# Sequence edits in a minibinder against ribosomal-protein-alanine N-acetyltransferase

The target was ribosomal-protein-alanine N-acetyltransferase from Actinomycetota.

Target sequence: MRAEADPPRPVLDVSITPMRRKHVREVLSIERRVYPRPWSAALFFSEISQRKTRHYVVAILHKDVAGYGGLMVHEDEGHITTIAVAPELQHAGIGTRLMLDLMEAARERAARTVALEVRVANWPAQRLYSWFGFRPVGVRKNYYAETGEDALVMWVDDIAGEEITARLARIKDSIDA

Starting binder sequence: MKKLTIEEIFELLRKYKEEGYSSEEAVKKVAEIVKERPNWESIEGDAPLYRFLRFVLIAGEQGLPLFAHL

This is the structural model for those sequences.
Amino acid sequence: MRAEADPPRPVLDVSITPMRRKHVREVLSIERRVYPRPWSAALFFSEISQRKTRHYVVAILHKDVAGYGGLMVHEDEGHITTIAVAPELQHAGIGTRLMLDLMEAARERAARTVALEVRVANWPAQRLYSWFGFRPVGVRKNYYAETGEDALVMWVDDIAGEEITARLARIKDSIDA
Amino acid sequence: MKKLTIEEIFELLRKYKEEGYSSEEAVKKVAEIVKERPNWESIEGDAPLYRFLRFVLIAGEQGLPLFAHL
């Protein structure tokens, strides 16, 4: 099976902006539709308050939250803690825009690698991460307790290097056309 | 043999730290326990497991529950 490739043209004016307390209600509305164990408001508030190690953003479309993402950096290791797009807005390049922002934030915070976990059955997300240079490095067995699903661990190295820099530029160019 | 939950893994890491082991030593000890359990299947050696355990320790000490959210 080959990658279902190009994101469509951006539907409309999507902007990525820091997640603030005022966004959390809309974030939770998406969270409950996307994740079987949604985070609480309190957890999101705690995360956005820890600016030294956390980078949390929302994707805004027509003044509404269309998606969100989060990153934690410790020393030179980044971890994407969450990334989600409202189900009705998926496949419109919003996930790509969120990933671009998170990867740039990781680079700005001097991370050298970024890791994440994804369901082994979540083929579309795995393809997106592969496009950003992530590769499989392991499997956490039965990681999703409610369903018994495995998690694929994906990792990208040398994110400040020339290859990843050029890759991010190409991805940016593909969504600006 | 029963797999460990993320909470159980953090408790093991914290217990070794309380016993005076460094973060690096605690991670190495817990990695050996996890490798004997059905928790993990390697594709590229042990480095990703050590990285994960470092992240569990740090995030757990800061109150982030590291469920599989992605």
């Amino acid at each position: 099976m080959r990658a279902e490739a190009d994101p469509p043209r951006p539907v409309l004016d999507v902007s990525i902006t820091p997640m603030r307390r005022k966004h959390v209600r809309e974030v939770l509305s998406i969270e409950r539709r996307v994740y079987p164990r949604p985070w609480s408001a309190a957890l999101f508030f705690s995360e956005i308050s820890q600016r030294k190690t956390r980078h949390y953003v929302v994707a805004i479309l027509h003044k509404d939250v269309a998606g969100y993402g989060g990153l934690m950096v410790h020393e030179d290791e980044g971890h994407i803690t969450t990334i989600a797009v409202a189900p009705e807005l998926q496949h419109a390049g919003i996930g790509t825009r969120l990933m671009l922002d998170l990867m740039e934030a990781a680079r700005e915070r001097a991370a050298r690698t970024v890791a994440l976990e994804v369901r082994v059955a979540n083929w579309p997300a795995q393809r997106l991460y592969s496009w950003f240079g992530f590769r499989p490095v392991g499997v956490r067995k039965n990681y999703y307790a409610e369903t018994g699903e495995d998690a694929l661990v994906m990792w990208v190295d040398d994110i400040a290097g020339e290859e990843i820099t050029a890759r991010l530029a190409r991805i940016k160019d593909s969504i600006d056309a | 043999m029963k797999k460990l939950t993320i909470e159980e893994i953090f408790e093991l890491l914290r217990k070794y730290k309380e016993e005076g082991y460094s973060s690096e030593e605690a991670v190495k000890k817990v990695a050996e326990i996890v490798k004997e359990r059905p928790n993990w299947e390697s594709i590229e050696g042990d480095a990703p497991l050590y990285r994960f355990l470092r992240f569990v320790l740090i995030a757990g000490e800061q109150g982030l529950p590291l469920f599989a959210h992605l």

All structures were modelled, and effects on binding were predicted from those models rather than measured.

(1) The starting design, serving as the parent sequence, received R51H/I58F. Binder Arg51 had formed a salt bridge with target Glu77, and Ile58 had rested against target Met72 and His74. In the model, the pair appeared to improve binding, and it was carried forward. His51 gave up the salt bridge but hydrogen-bonded to target His79, while Phe58 additionally reached target Thr53. Either the compact polar ring or the larger hydrophobic surface may have helped.

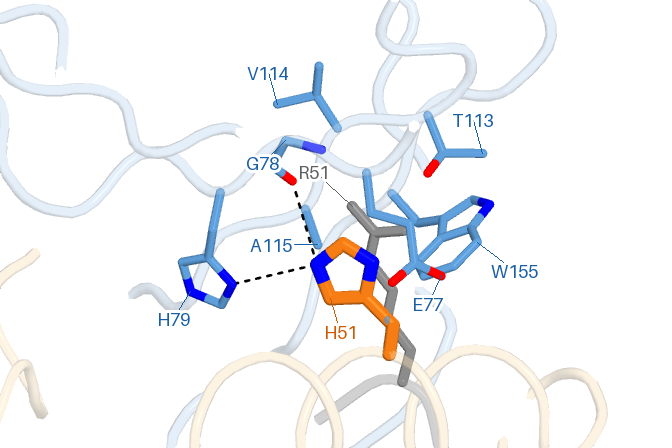
R51H near target Glu77, His79 and Trp155, with the old side chain gray, the new one orange and target residues blue. Only one of the repeated predictions is pictured each time, with dashes for its possible hydrogen bonds; some don't hold up in repeat predictions, and the text doesn't count them.

(2) A68I replaced a binder alanine that touched target Tyr143 and Tyr144. For predicted binding, the edit was inconsequential, and the parent sequence was retained. Ile68 lay against target His79 and Thr81 instead, suggesting an even exchange of contacts.

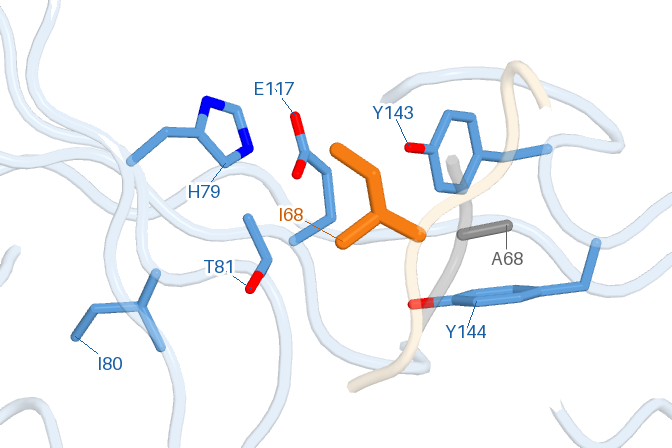
A68I with target His79, Thr81, Tyr143 and Tyr144.

(3) F55M altered a residue in binder helix 3 that contacted target Met72 and His79. This mutant was a stronger predicted hit than the parent sequence and replaced it. Met55 kept both neighbors and added target His74, Glu77 and Gly78. Its flexible chain probably followed this surface better than a rigid ring.

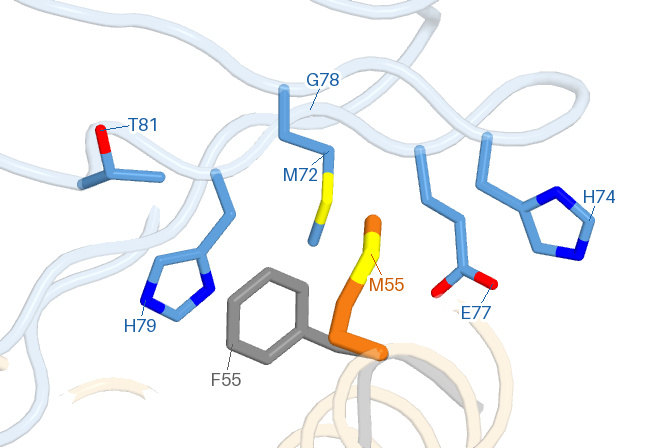
F55M with target Met72, His74, Glu77 and His79.

(4) P38G/I43T/L70Q changed three binder loop residues. Pro38 had grazed target Lys141, Ile43 had covered target Pro136 to Gly138, and Leu70 had touched target Thr81 and Glu117. The prediction pointed to a large loss for binding, and the mutant was discarded. Gln70 found new hydrogen bonds, but Thr43 disengaged, and both it and binder Glu44 lost backbone pairing with target Val137. That loss may have outweighed the new bonds.

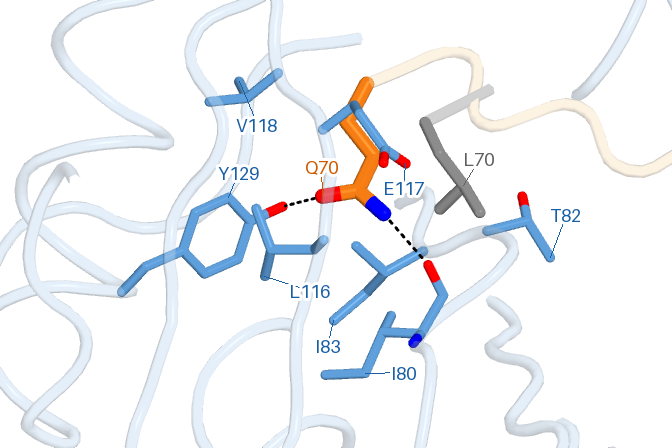
L70Q with target Ile80, Ile83 and Tyr129, the old binder superposed on the new pose.

(5) Y21F removed a hydroxyl from a binder loop residue with no persistent target contact. Modelled binding appeared no better or worse, and the edit was not kept. Phe21 also stayed off the interface, which probably explained the indifference.

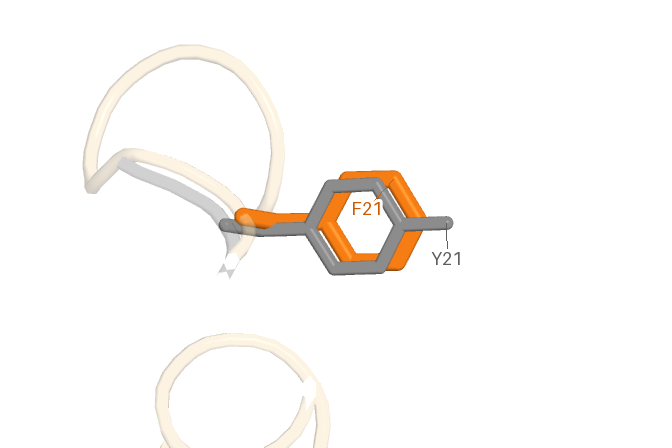
Y21F, with no target residue near enough to draw.

(6) K3R/F58V replaced binder Lys3, which lay against target Lys141 and Asn142, and Phe58, which met target Thr53, Met72 and His74. The pair was inconsequential for computed binding, so the parent sequence stood. Arg3 hydrogen-bonded to the backbone of target Asn142, and Val58 retained target Met72 and His74. The Thr53 contact was perhaps dispensable, or its loss was offset.

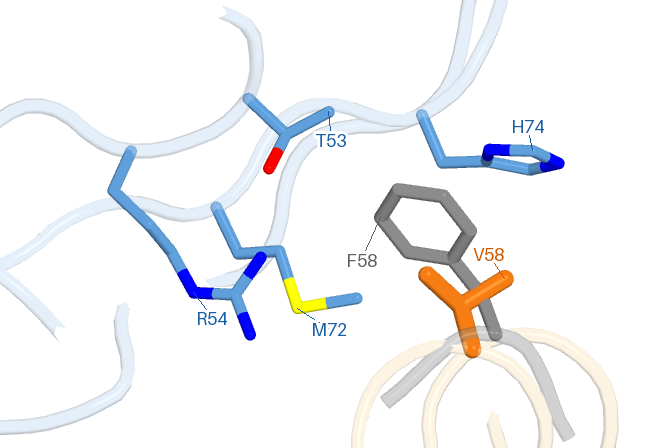
F58V with target Thr53, Met72 and His74.

(7) I43H/H51F/F52W changed binder Ile43, beside target Pro136 to Gly138; His51, hydrogen-bonded to target Glu77 and His79; and Phe52, against target Arg140 and Tyr143. The mutant was a far weaker predicted hit than the parent sequence and was dropped. Phe51 made neither hydrogen bond, His43 lost target Pro136, and Trp52 lost target Tyr143. Removing a polar partner for Glu77 and His79 was one plausible cost, though it was not tested alone.

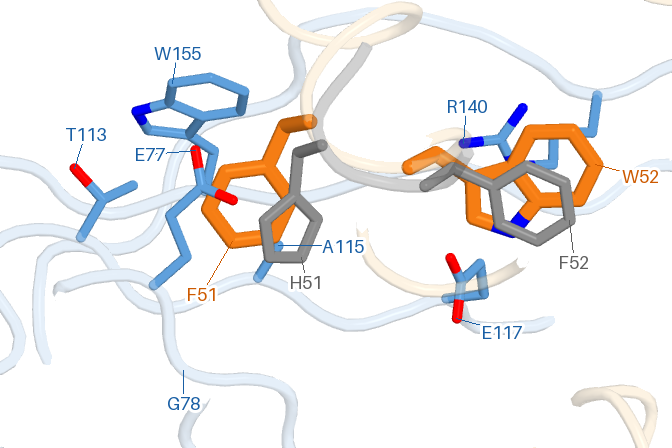
H51F/F52W with target Glu77, Arg140 and Trp155.

(8) E44V/R54Q/L64Y replaced binder Glu44 and Arg54, salt-bridged to target Arg135 and Glu77 respectively, and Leu64, which skimmed the target near Glu47. The model indicated a large loss for binding, and the edits were set aside. The binder could not be placed reliably, leaving its new contacts unknown. Removing two charge pairs at once may have been responsible.

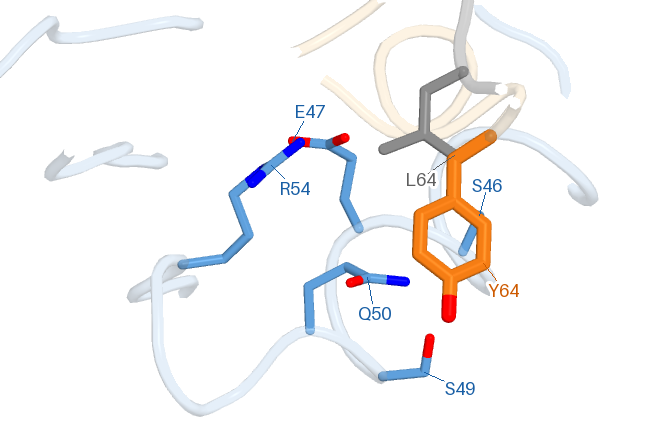
L64Y, superposed on the earlier pose, with target Ser46, Glu47, Gln50 and Arg54.

(9) W40F/A47Y/Q62D changed binder Trp40, which covered target Gly138 to Arg140 and Val153; Ala47, just within reach of target Trp155; and Gln62, hydrogen-bonded to target Arg54. In the model, these edits left binding much worse, and the parent sequence remained. Tyr47 hydrogen-bonded to target Glu77 and Asp62 formed a salt bridge with target Arg54, but Phe40 fell short of Val153 and binder Pro48 lost Trp155. The polar gains apparently did not repay the lost hydrophobic packing.

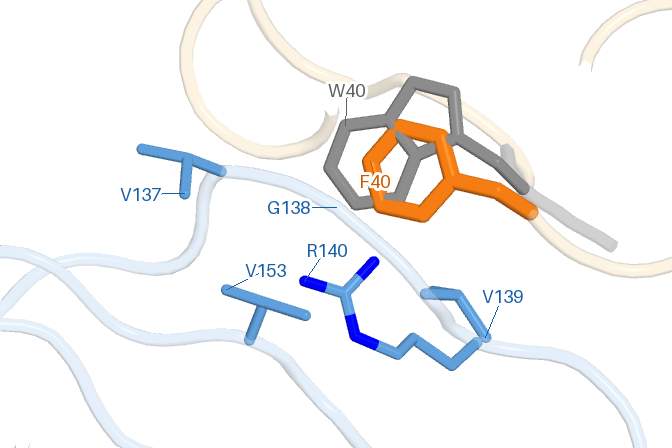
W40F with target Gly138, Val139, Arg140 and Val153.

(10) A47L/L49V/A68P involved binder Ala47 and Leu49, in marginal contact with target Trp155 and Arg140 respectively, and Ala68, which by then had no stable partner. For predicted binding, the combination was very harmful, and it was not adopted. No dependable bound arrangement emerged, and the sparse earlier contacts did not explain why. Proline, lacking a backbone amide hydrogen, may have disrupted binder helix 4.

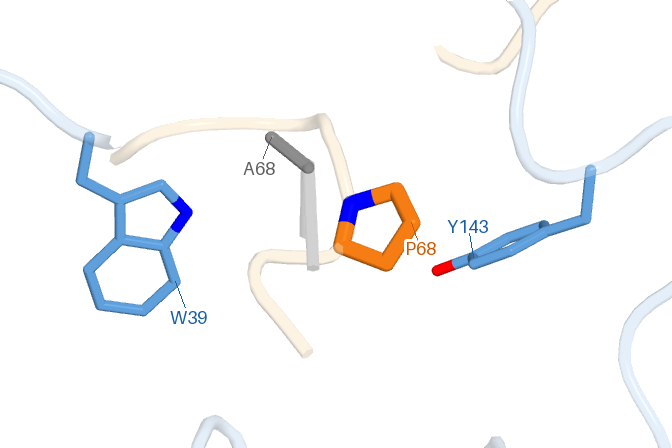
A68P, superposed on the earlier pose, with target Trp39 and Tyr143.

(11) K3P/S42I replaced binder Lys3, adjoining target Lys141 and Asn142, and Ser42, which brushed target Val137 and Gly138. This was a much weaker computed hit than the parent sequence and was discarded. Pro3 held no lasting contact, Ile42 stayed peripheral, and binder Trp40 lost target Gly138 and Val139. Either edit might have unsettled the binder strand along this segment.

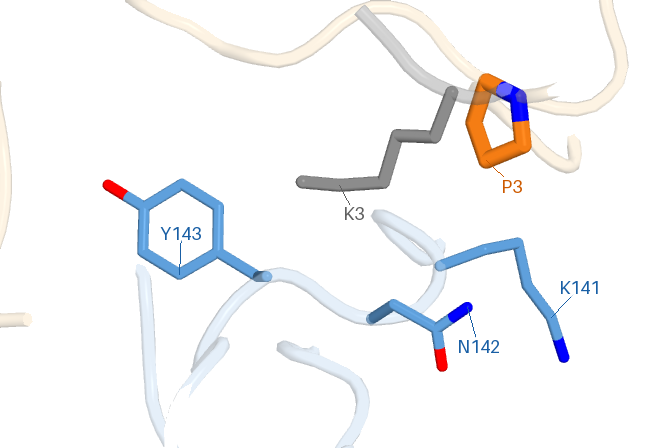
K3P with target Lys141, Asn142 and Tyr143.

(12) E11N/Q62D/A68I changed binder Glu11 and Ala68, neither consistently touching the target, and Gln62, hydrogen-bonded to target Arg54. The prediction amounted to a gain for binding, and the mutant became the parent sequence. The new side chains made little or no contact, but binder Pro65 gained a backbone hydrogen bond to target Trp39, and binder Leu66 settled against target Trp39 and Leu43. Helix 4 had probably shifted into a better fit. No edit could be credited alone: A68I had been neutral in an earlier background, and Q62D had been part of the unfavorable mutant 9.

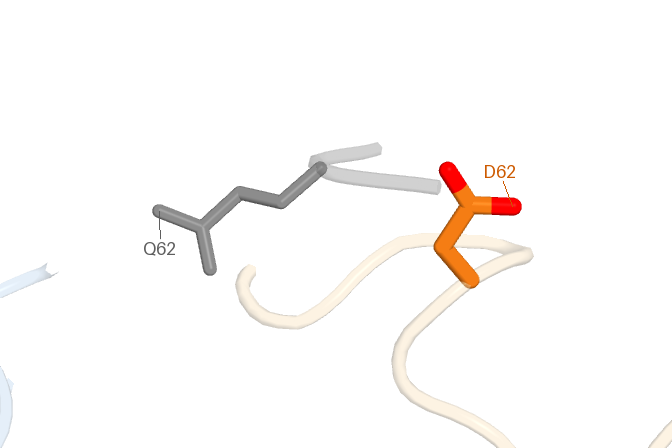
Q62D, with the old binder superposed on the new pose and no target residue near enough to draw.

(13) P65L replaced the binder proline that touched target Leu43 and hydrogen-bonded through its backbone to target Trp39. In the model, the edit appeared to weaken binding, and it was not kept. Leu65 maintained neither contact, suggesting that proline's constrained geometry mattered more than hydrophobic bulk.

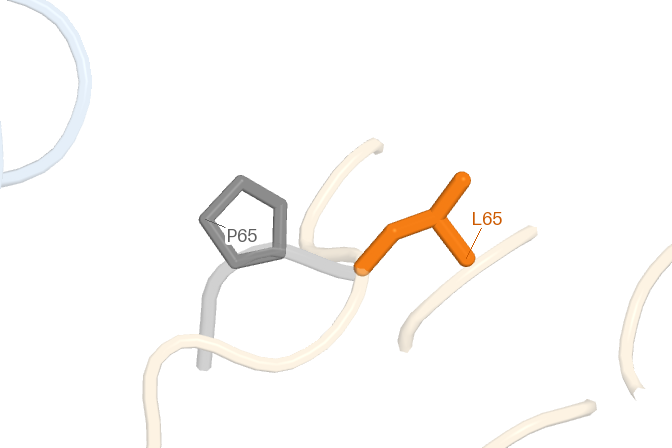
P65L, with the old binder overlaid on the new pose and no target residue within drawing range.

(14) P65Y/H69W changed the same proline together with binder His69, which hydrogen-bonded to target Glu31 and Trp39 and nestled against target Tyr35 and Pro38. The pair was harmful to predicted binding, and the parent sequence was retained. Tyr65 bonded instead to target Ser46 and Gln50, while Trp69 moved to target Met72. Abandoning the site around Trp39 was the likely cost, consistent with P65L.

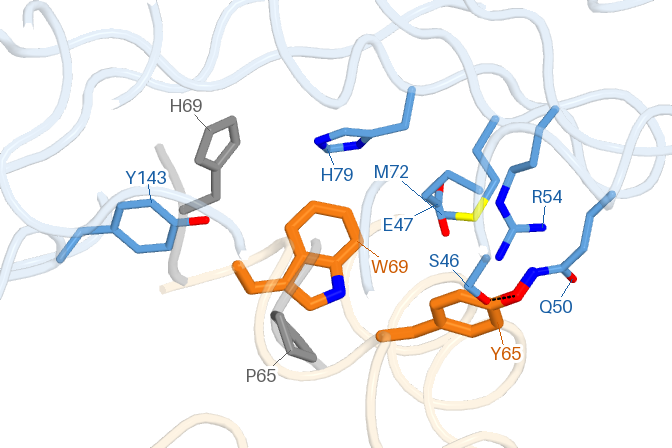
P65Y/H69W with target Ser46, Gln50 and Met72, the old binder superposed on the new pose.

(15) E41D/E44I/F58M replaced binder Glu41 and Glu44, salt-bridged to target Lys141 and Arg135 respectively, and Phe58, against target Thr53, Met72 and His74. The mutant was predicted to be a far weaker hit than the parent sequence and was dropped. Its placement was too uncertain to assign contacts. Mutant 8 had behaved similarly and also carried a branched hydrophobic residue at position 44, implicating Glu44 without isolating it.

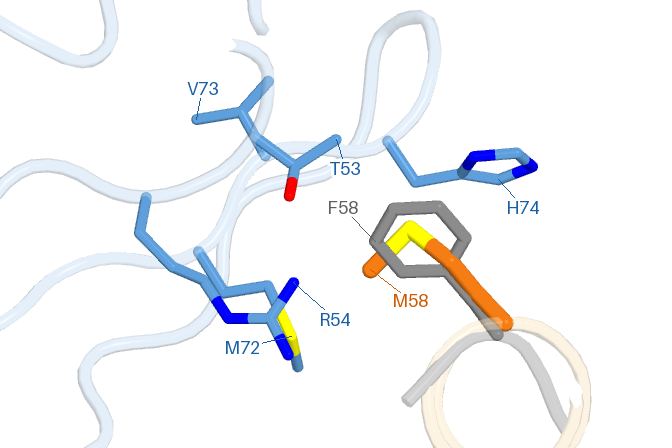
F58M with target Thr53, Met72 and His74.

(16) N39S shortened a binder loop residue whose backbone paired with that of target Lys141. The calculation indicated a large loss for binding, and the edit was rejected. Ser39 preserved the backbone bond, so local contacts did not explain the result. Binder His51, Phe52 and Met55 lost packing against target His79, Tyr143 and Glu77 respectively, hinting that asparagine had indirectly helped position helix 3.

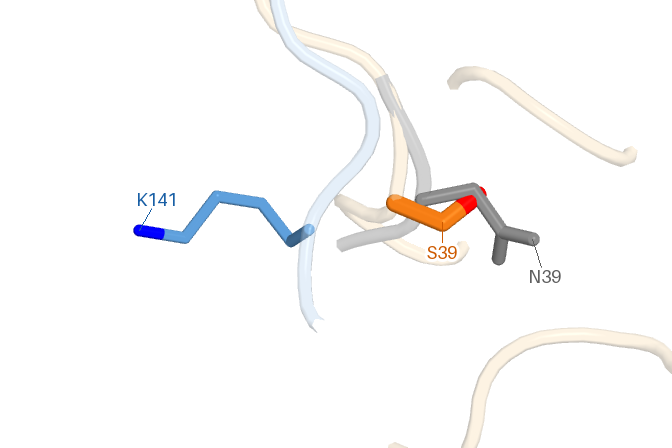
N39S with target Lys141.

The best design was mutant 12, which carried E11N/R51H/F55M/I58F/Q62D/A68I relative to the start. It was predicted to bind far better than the starting design, with a confidently modelled interface.

Final binder sequence: MKKLTIEEIFNLLRKYKEEGYSSEEAVKKVAEIVKERPNWESIEGDAPLYHFLRMVLFAGEDGLPLFIHL

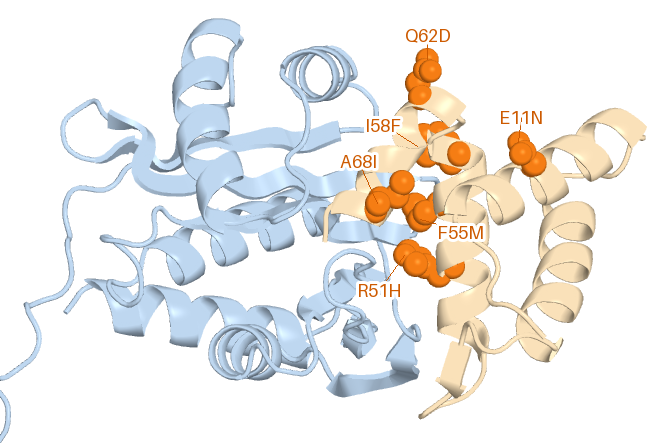
The final complex, with the target pale blue, the binder pale orange and side chains differing from the start as orange spheres.

The predictions favored a binder engaging three regions of the target. Along target Arg135 to Lys141, they favored backbone pairing through binder positions 39, 41, 43 and 44. The accompanying side chains were asparagine at 39, a large aromatic at 40, a hydrophobic residue at 43, and glutamates at 41 and 44 opposite the target's positive charges. Of these, only Asn39 was tested alone.

Against target Met72 to His79, the favored binder helix presented a hydrogen-bonding histidine at 51, arginine at 54 opposite target Glu77, flexible methionine at 55 and a hydrophobic residue at 58, whose size seemed less critical. On the same helix, Pro48 met target Trp155, and Phe52 met target Arg140 and Tyr143. Around target Trp39, the models favored binder proline at 65, leucine at 66 and a histidine at 69 that also bonded to target Glu31.

The predictions argued against serine at binder position 39 and bulky replacements for Pro65. On the weaker evidence of combined edits, they also disfavored polar residues at 43, hydrophobic residues at 44, a smaller ring at 40, a nonpolar ring at 51, and new prolines at 3 or 68.